Varying an antibody Fv against Arabidopsis MKP1

The target was the protein tyrosine phosphatase MKP1 from Arabidopsis thaliana, represented by this sequence: ECSKVADHIYVGGDAVAKDKSILKNNGITHILNCVGFICPEYFKSDFCYRSLWLQDSPSEDITSILYDVFDYFEDVREQSGRIFVHCCQGVSRSTSLVIAYLMWREGQSFDDAFQYVKSARGIADPNMGFACQLLQCQKRVHA

The starting binder was an antibody Fv with these heavy and light variable domains: VH: EVQLVESGGGLVQPGRSLRLSCTASGFTFGDYAMDWVRQAPGKGLEWVAEIRSKVHHYITYYAESVKGRFTISRDDSKSIVYLQMNSLRTEDTALYYCTRERYLQDYFDYWGKGTTVTVSS VL: DIQMTQSPSSVSASVGDRVTITCRASVSIRNYLNWYQQKPGKAPKLLIYKASSLQSGVPSRFSGSGSGTDFTLTISSLQPEDFASYFCQQGNNTPYTFGGGTKVEME

Folding the sequences together gives this model.
């Protein structure tokens, strides 16, 4: 399922990532592949791809890459593009990046950003390590 | 000021190996992706390889023409990026540039002066 | 791989001339088109990134335009130091690819 979680941001899993029709029907222009070590860039002639290597593990450090991801989300927004952010299932890695972005861009608390994303994508469920990291970095991203 | 200084080029026979080095200064080396780009005599530019920073797990990418033969690596403590070139071919003859890449933006904002690799019998 | 076609391959021009160089991508690359200048015996130097953003320290006579597949680099009034080769490069998808170059030389 391809879920719209912000004006220009869509989230899903690998099943959506390999379905060109769903991506085109949602007006996707850019793809952030959070699992470049597993999923290939399926449609390089149709979309702009960027890839990260994120494991769905409490010990994976996502805070170190957040501002690189925020810059990319903003680049897409400034071009009036639509970005599809995916991992394997669209549950933890991709949703954690979007939650962090909403905290930074909208000034939302972790709880409010999480509830916002979960209302759009009911299976959103960052692993406990990601949730803790986002809570710990809240003051930094709101500064 | 940002500086990138390549070394290790030379004349080698086909099938042999060569290791290029690029010493970086003037910026926080560990925060950046680094690339190699080459230019054959009288020809255009060809991207060769990329290595990402530690926070991006040192991921590497290669042009298809060099995949399996070349290995990019880095030593953040010395601020050096390497290109190990194995099974060299005459078409690998080029001036090899070390470049700094803006991660996720994918442009090369600083270049070294290059080091020449000549592969001939 | 995204093919980048650059034209013309060379242009003869005089100081003060307006010079226009074009670059065409085989598929849409959005605005991820970068321009580089390379003087003989020197490394390439970034001029313009993301189609139209001028790199720090680059004179304002250089400008870039375009999006999608068709892009233009313009030098509004050619100066003696602008005689060089110019290359476009796409940053839309790996492998990153370059245009064949345009040599701007004195008439």
């Amino acid at each position: 399922e391809c879920s719209k979680v912000a004006d220009h941001i869509y989230v899903g899993g690998d099943a959506v990532a390999k379905d060109k029709s769903i991506l085109k029907n949602n007006g996707i222009t850019h793809i952030l592949n959070c699992v470049g070590f597993i999923c290939p860039e399926y449609f390089k002639s149709d979309f702009c791809y960027r890839s990260l290597w994120l494991q769905d593990s409490p010990s994976e450090d996502i805070t170190s890459i957040l501002y690189d991801v925020f810059d990319y989300f903003e680049d897409v927004r400034e071009q009036s593009g639509r970005i599809f952010v995916h991992c394997c299932q669209g549950v933890s890695r991709s949703t954690s990046l979007v939650i962090a972005y909403l905290m930074w861009r909208e000034g939302q608390s972790f709880d409010d950003a999480f509830q916002y994303v979960k209302s759009a994508r009911g299976i959103a469920d960052p692993n406990m390590g990601f949730a803790c990291q986002l809570l710990q970095c809240q003051k930094r991203v709101h500064a | 000021e940002v500086q990138l200084v390549e070394s290790g080029g030379g004349l080698v026979q086909p099938g042999r190996s060569l290791r290029l080095s690029c010493t970086a200064s003037g910026f926080t080396f560990g925060d950046y992706a680094m690339d190699w780009v080459r230019q054959a005599p009288g020809k255009g530019l060809e991207w060769v390889a990329e290595i990402r920073s530690k926070v991006h797990h040192y991921i590497t990418y290669y042009a298809e023409s060099v995949k399996g033969r070349f290995t990019i690596s880095r030593d953040d403590s010395k601020s050096i990026v390497y290109l190990q070139m194995n099974s060299l071919r005459t078409e690998d003859t080029a001036l090899y540039y070390c470049t700094r890449e803006r991660y996720l933006q994918d442009y090369f904002d600083y270049w070294g002066k290059g080091t020449t690799v000549t592969v001939s019998s | 791989d995204i093919q980048m076609t650059q034209s013309p391959s060379s242009v003869s021009a005089s100081v003060g001339d307006r010079v226009t160089i074009t670059c065409r991508a085989s598929v849409s690359i959005r605005n991820y088109l970068n321009w580089y200048q390379q003087k003989p015996g020197k490394a390439p130097k970034l001029l313009i990134y993301k189609a139209s953003s001028l790199q720090s320290g680059v004179p304002s006579r250089f400008s870039g335009s375009g999006s999608g597949t068709d892009f233009t680099l313009t030098i509004s009034s050619l100066q003696p130091e602008d005689f060089a080769s110019y290359f476009c490069q796409q940053g839309n998808n790996t492998p990153y690819t370059f245009g064949g170059g345009t040599k701007v030389e004195m008439e």

The site combined strands, helices and loops. A target strand running from Cys48 to Trp53 offered backbone hydrogen bonds and the side chains of Arg50, Leu52 and Trp53. Nearby helical residues included hydrophobic Ile65 and Tyr72 and acidic Asp68 and Asp75, while loops supplied Lys44, Phe47 and Glu60. Broadly, the heavy chain covered the Trp53 end and the light chain the Cys48 end, and they met at Arg50.

The structures and binding effects described here all came from a prediction model, so they are plausible estimates rather than measurements. Each candidate was compared with the baseline, the best design up to that point. Antibody residues are labelled heavy or light and numbered sequentially along each chain.

The first candidate, heavy V55T in CDR-H2, left predicted binding about the same. The valine had rested against target Ser64 and Ile65. Threonine, similar in shape but with a hydroxyl replacing a methyl, kept only Ser64. Elsewhere, heavy Arg102 gained a salt bridge to target Asp68 while heavy His56 lost its hydrogen bond to that residue, so gains and losses may have cancelled. The substitution was not kept.

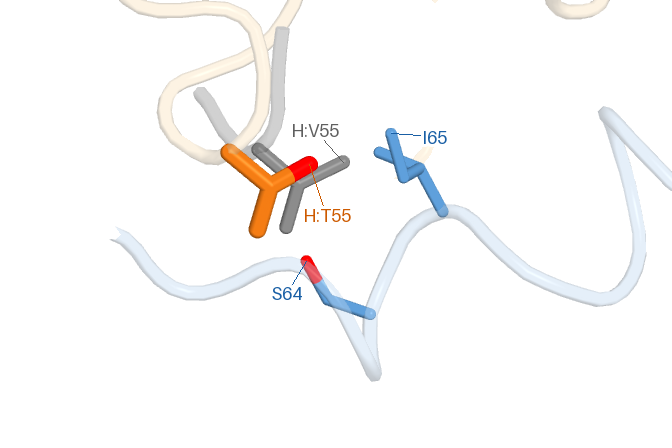
Heavy V55T beside target Ser64 and Ile65, with the old side chain in gray, the new one in orange and target residues in blue. The close-ups each come from a single predicted structure, whose polar contacts are dashed; only those that persist from model to model count as bonds in the text.

Heavy L104E, in CDR-H3, was predicted to weaken binding greatly. The leucine had nestled among target Arg50, Asp68 and Tyr72, with its backbone hydrogen bonded to Arg50. With glutamate, the antibody could not be placed reliably on the target. A likely reason is that a negative charge next to Asp68 was a poor replacement for hydrophobic packing. The baseline kept its leucine.

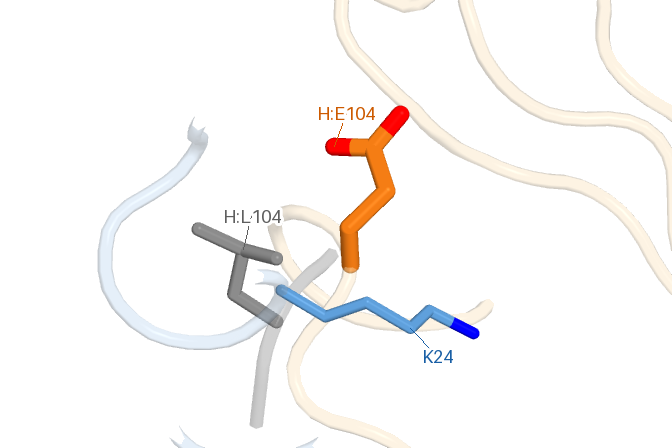
Heavy L104E with target Lys24, the old binder overlaid on the new pose.

With heavy V55G, predicted binding was essentially unchanged. Lacking a side chain, glycine only grazed target Ser64 and Ile65, which suggests that the valine's contacts there had contributed little. Other contacts shifted both ways: heavy Leu104 reached target Val69, for example, while heavy Tyr103 lost touch with target Asp68. The starting design remained the baseline.

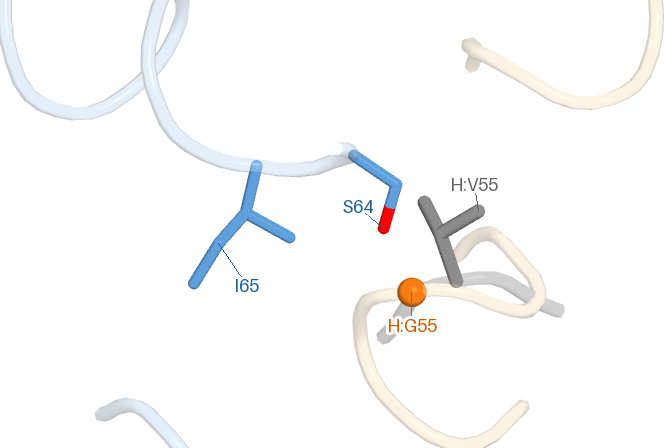
Heavy V55G beside target Ser64 and Ile65.

Heavy V55A made predicted binding slightly stronger. Alanine held on to target Ser64 and gave up the valine's contact with Ile65. Threonine had done the same without benefit, so the contacts do not explain this small gain. The alanine was carried forward in the new baseline.

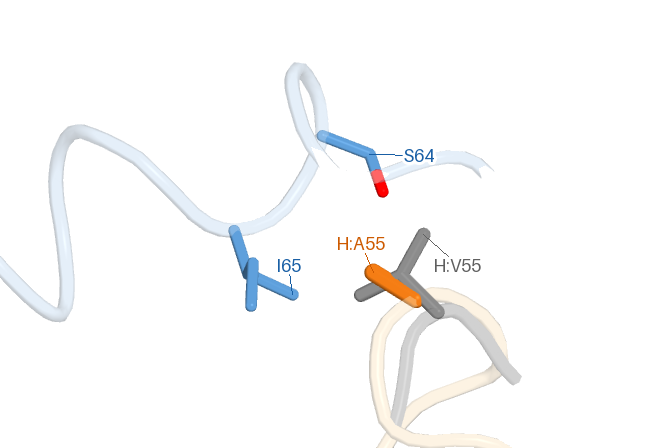
Heavy V55A beside target Ser64 and Ile65.

Pairing heavy D106W with light R30I made no appreciable difference to predicted binding. In CDR-H3, tryptophan still lay against target Arg50 but could not form the aspartate's salt bridge. In CDR-L1, isoleucine traded the arginine's hydrogen bonds to the backbone of target Thr29 and Asp46 for contact with target His30. Nonpolar surface may have made up for the lost polar bonds, though the separate effects are unknown. Neither substitution was retained.

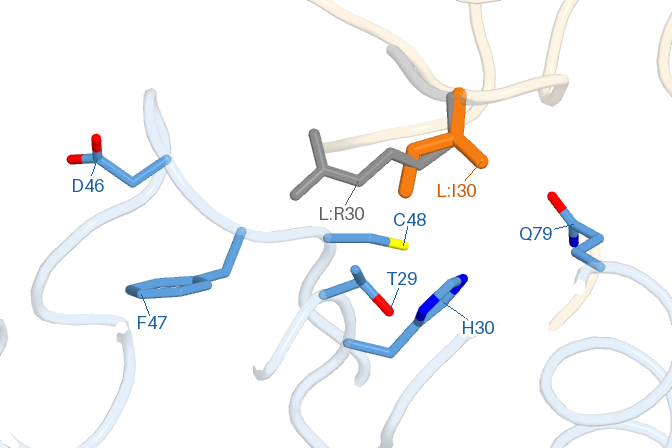
Light R30I among target Thr29, His30, Asp46, Phe47, Cys48 and Gln79.

The combination of heavy L104F and light N92Y was predicted to strengthen binding. Phenylalanine preserved the leucine's contacts and also reached target Leu52. In CDR-L3, tyrosine kept the asparagine's contact with target Cys48 and its backbone hydrogen bond to Arg50, adding contact with Phe47 and a hydrogen bond to the Cys48 backbone. Nearby, light Arg30 moved its hydrogen bonding from the backbone of target Thr29 and Asp46 to that of Gln79. Both rings plausibly covered hydrophobic surface that the smaller residues had missed, but neither can take the credit alone. Both joined the baseline.

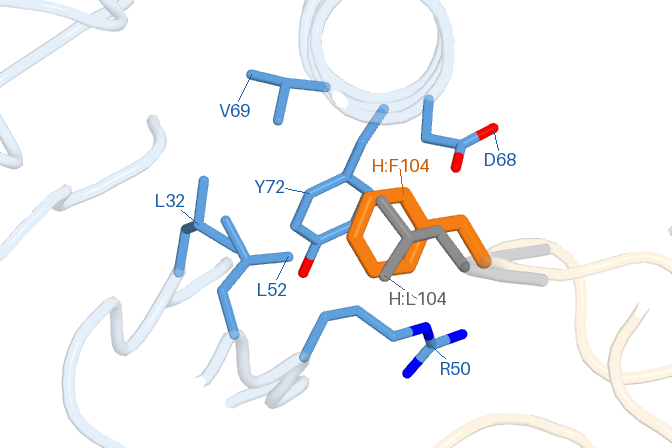
Heavy L104F among target Leu32, Arg50, Leu52, Asp68, Val69 and Tyr72.

Predicted binding was far weaker with heavy F104Y. The phenylalanine had sat among target Arg50, Leu52, Asp68 and Tyr72, and adding just a hydroxyl left the complex without a trustworthy arrangement. The tip of the ring may have pointed into a snug, nonpolar spot where a hydroxyl would shed its water without finding a partner. Phenylalanine stayed.

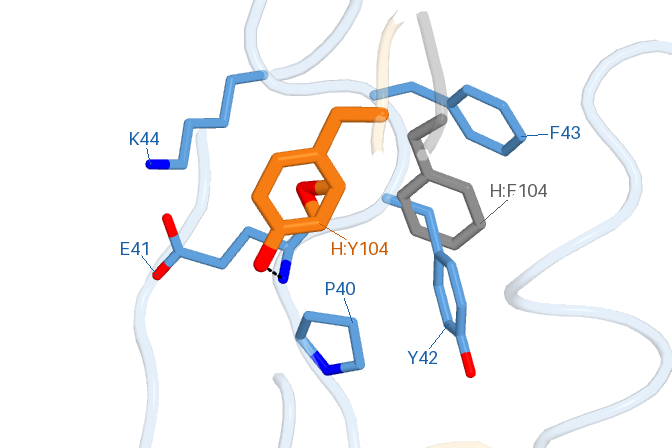
Heavy F104Y with target Pro40 through Lys44, the old binder overlaid on the new pose.

Heavy Q105D, one residue along CDR-H3, was predicted to weaken binding sharply. The glutamine had only brushed target Arg50 and Asp75, yet aspartate left the antibody's position uncertain. Such light contacts hardly account for the loss, and repulsion from Asp75, with acidic heavy Asp106 already next door, is a more plausible cause. The candidate was set aside.

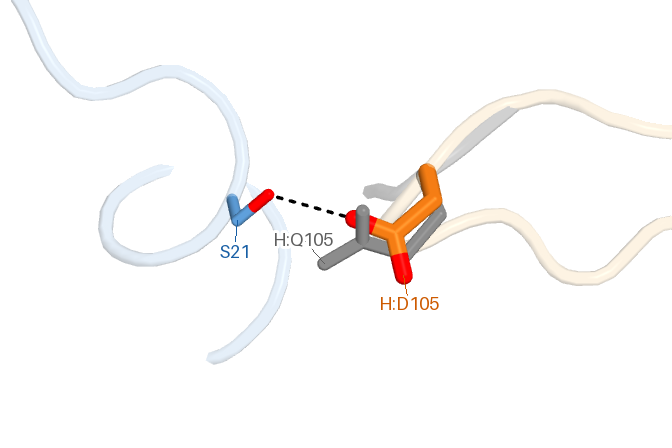
Heavy Q105D with target Ser21, the old binder overlaid on the new pose.

For heavy F104W, predicted binding stayed level with the baseline. Tryptophan kept the contacts with target Arg50, Asp68 and Tyr72, exchanged Leu52 for Asp71, and hydrogen bonded to the Asp68 backbone. Bulk alone was therefore probably not tyrosine's problem. Tryptophan is larger still, but its shape differs and its polar group found a partner. With no clear gain, the baseline kept phenylalanine.

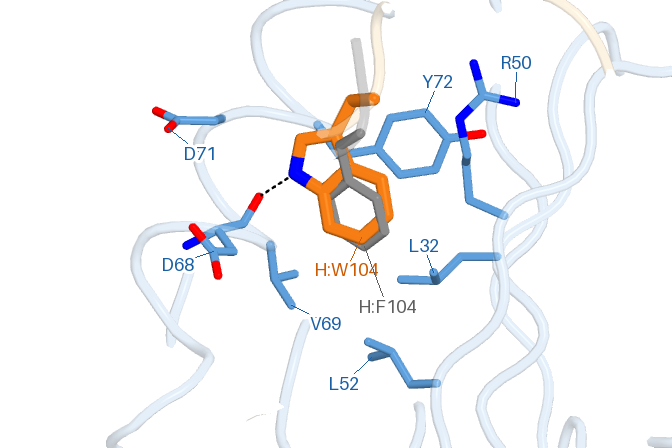
Heavy F104W among target Arg50, Leu52, Asp68, Val69, Asp71 and Tyr72.

Heavy H56I, in CDR-H2, gave weaker predicted binding. The histidine had leaned on target Ile65 and Asp68 and hydrogen bonded to Asp68, whereas isoleucine touched only Leu52. Its neighbour, heavy His57, also lost a hydrogen bond to the backbone of target Trp53. New nonpolar contacts along the loop apparently could not replace those polar anchors, and the substitution was dropped.

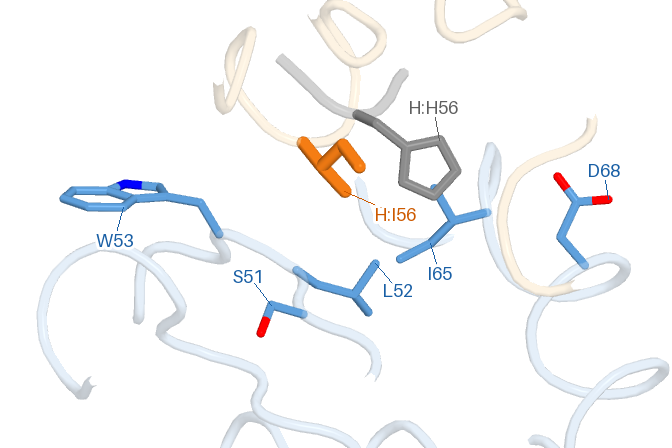
Heavy H56I near target Ser51, Leu52, Trp53, Ile65 and Asp68.

Heavy H56Y together with heavy I59V gave stronger predicted binding. Tyrosine retained the histidine's contacts, including the hydrogen bond to target Asp68, and extended to Leu52. Valine lay against target Trp53 as isoleucine had. The gain came even though heavy Ala55 lost contact with target Ser64, and heavy Tyr103 with target Asp68. A ring that both covers hydrophobic surface and donates a hydrogen bond is an appealing explanation, but the valine's share was not separated out. Both substitutions entered the baseline.

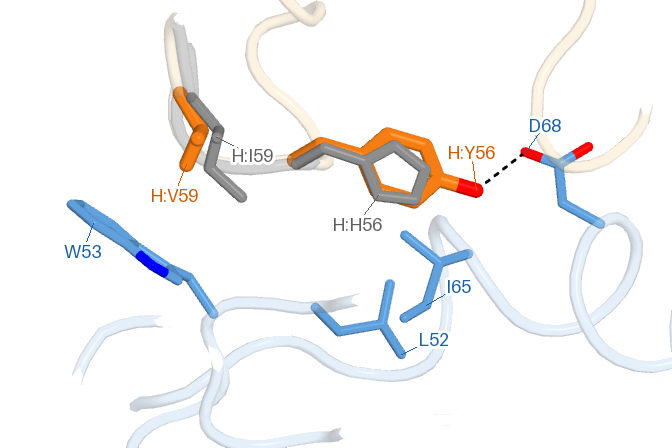
Heavy H56Y and I59V near target Leu52, Trp53, Ile65 and Asp68.

Light T94Y, in CDR-L3, had little effect on predicted binding. Threonine had hydrogen bonded to target Lys44 through both its side chain and its backbone. Tyrosine kept only the backbone bond, which suggests that the side-chain bond was dispensable. The baseline did not change.

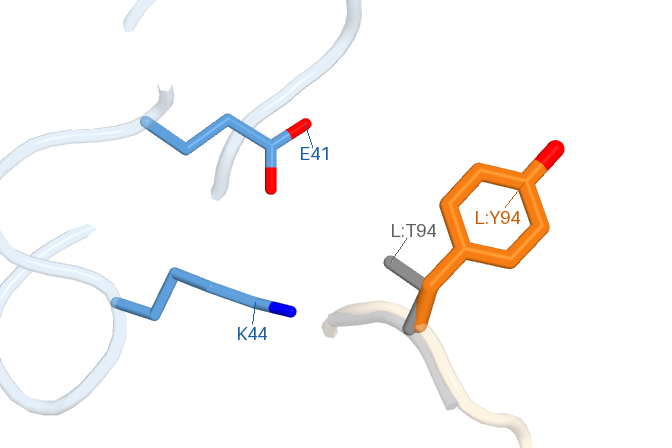
Light T94Y beside target Glu41 and Lys44.

A candidate carrying light V27Q and light Y92I was predicted to bind about as well as the baseline. In CDR-L1, the valine had made no consistent contact, while glutamine touched target Ser45 and hydrogen bonded to the backbone of Lys44 and Ser45. Isoleucine kept the contact with target Cys48 and the backbone bond to Arg50, but lost the tyrosine's contact with Phe47 and its hydrogen bond to Cys48. One change may have offset the other, or both may have mattered little. Neither was adopted.

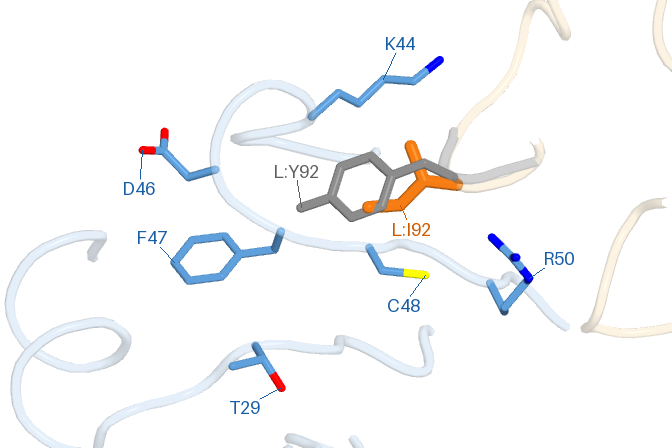
Light Y92I among target Thr29, Lys44, Asp46, Phe47, Cys48 and Arg50.

Heavy H57L was predicted to weaken binding. The histidine had rested on target Trp53 and hydrogen bonded to its backbone and to Glu60. Leucine touched Trp53 and Phe37 but could make neither bond, and heavy Arg52 lost its hydrogen bond to the backbone of target Ser51. As at heavy position 56, nonpolar contact seemed a poor trade for well-placed hydrogen bonds. Histidine was retained.

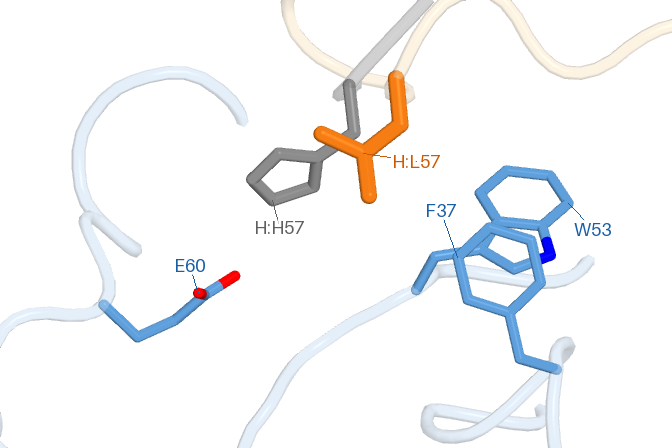
Heavy H57L near target Phe37, Trp53 and Glu60.

The best design overall carried heavy V55A, H56Y, I59V and L104F, along with light N92Y, and its predicted binding was far stronger than that of the start. Its sequence was: VH: EVQLVESGGGLVQPGRSLRLSCTASGFTFGDYAMDWVRQAPGKGLEWVAEIRSKAYHYVTYYAESVKGRFTISRDDSKSIVYLQMNSLRTEDTALYYCTRERYFQDYFDYWGKGTTVTVSS VL: DIQMTQSPSSVSASVGDRVTITCRASVSIRNYLNWYQQKPGKAPKLLIYKASSLQSGVPSRFSGSGSGTDFTLTISSLQPEDFASYFCQQGYNTPYTFGGGTKVEME

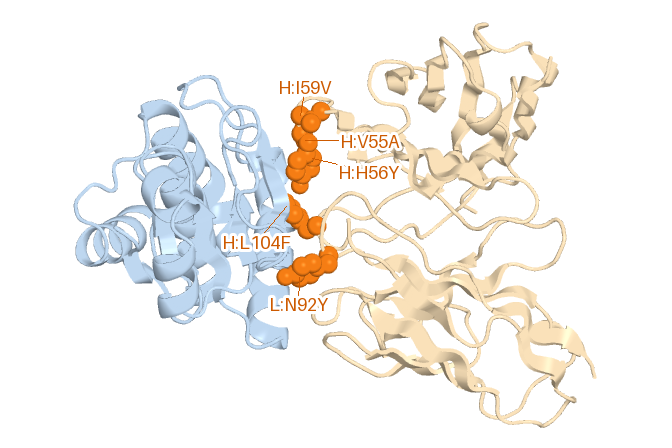
The whole final complex, with the target in pale blue, the binder in pale orange and side chains that differ from the start as orange spheres.

Taken together, the predictions favored a binder built around target Arg50 and the hydrophobic surface beside it. In the confidently modelled final interface, Arg50 formed a salt bridge with heavy Asp106 and hydrogen bonded to the backbones of heavy Phe104, light Gly91 and light Tyr92. Heavy position 104 suited a large hydrophobic ring, with phenylalanine and tryptophan about equal. In CDR-H2, the predictions favored rings that also hydrogen bond: tyrosine at heavy 56 facing target Asp68, tested alongside valine at heavy 59, and histidine at heavy 57 facing target Trp53 and Glu60. Heavy 55 was tolerant, with a slight preference for alanine.

The light chain supplied a largely polar network. Light Tyr32 bonded to target His30, Asp75 and Gln79, light Lys50 paired with Asp75, and light Asn93 held the target backbone around Phe47, although these positions were never varied. Tyrosine at light 92 belonged to a favorable pair but was not shown to be essential. The choices to avoid, by these predictions, were glutamate or tyrosine at heavy 104, aspartate at heavy 105, and aliphatic side chains that remove the hydrogen bonds at heavy 56 and 57.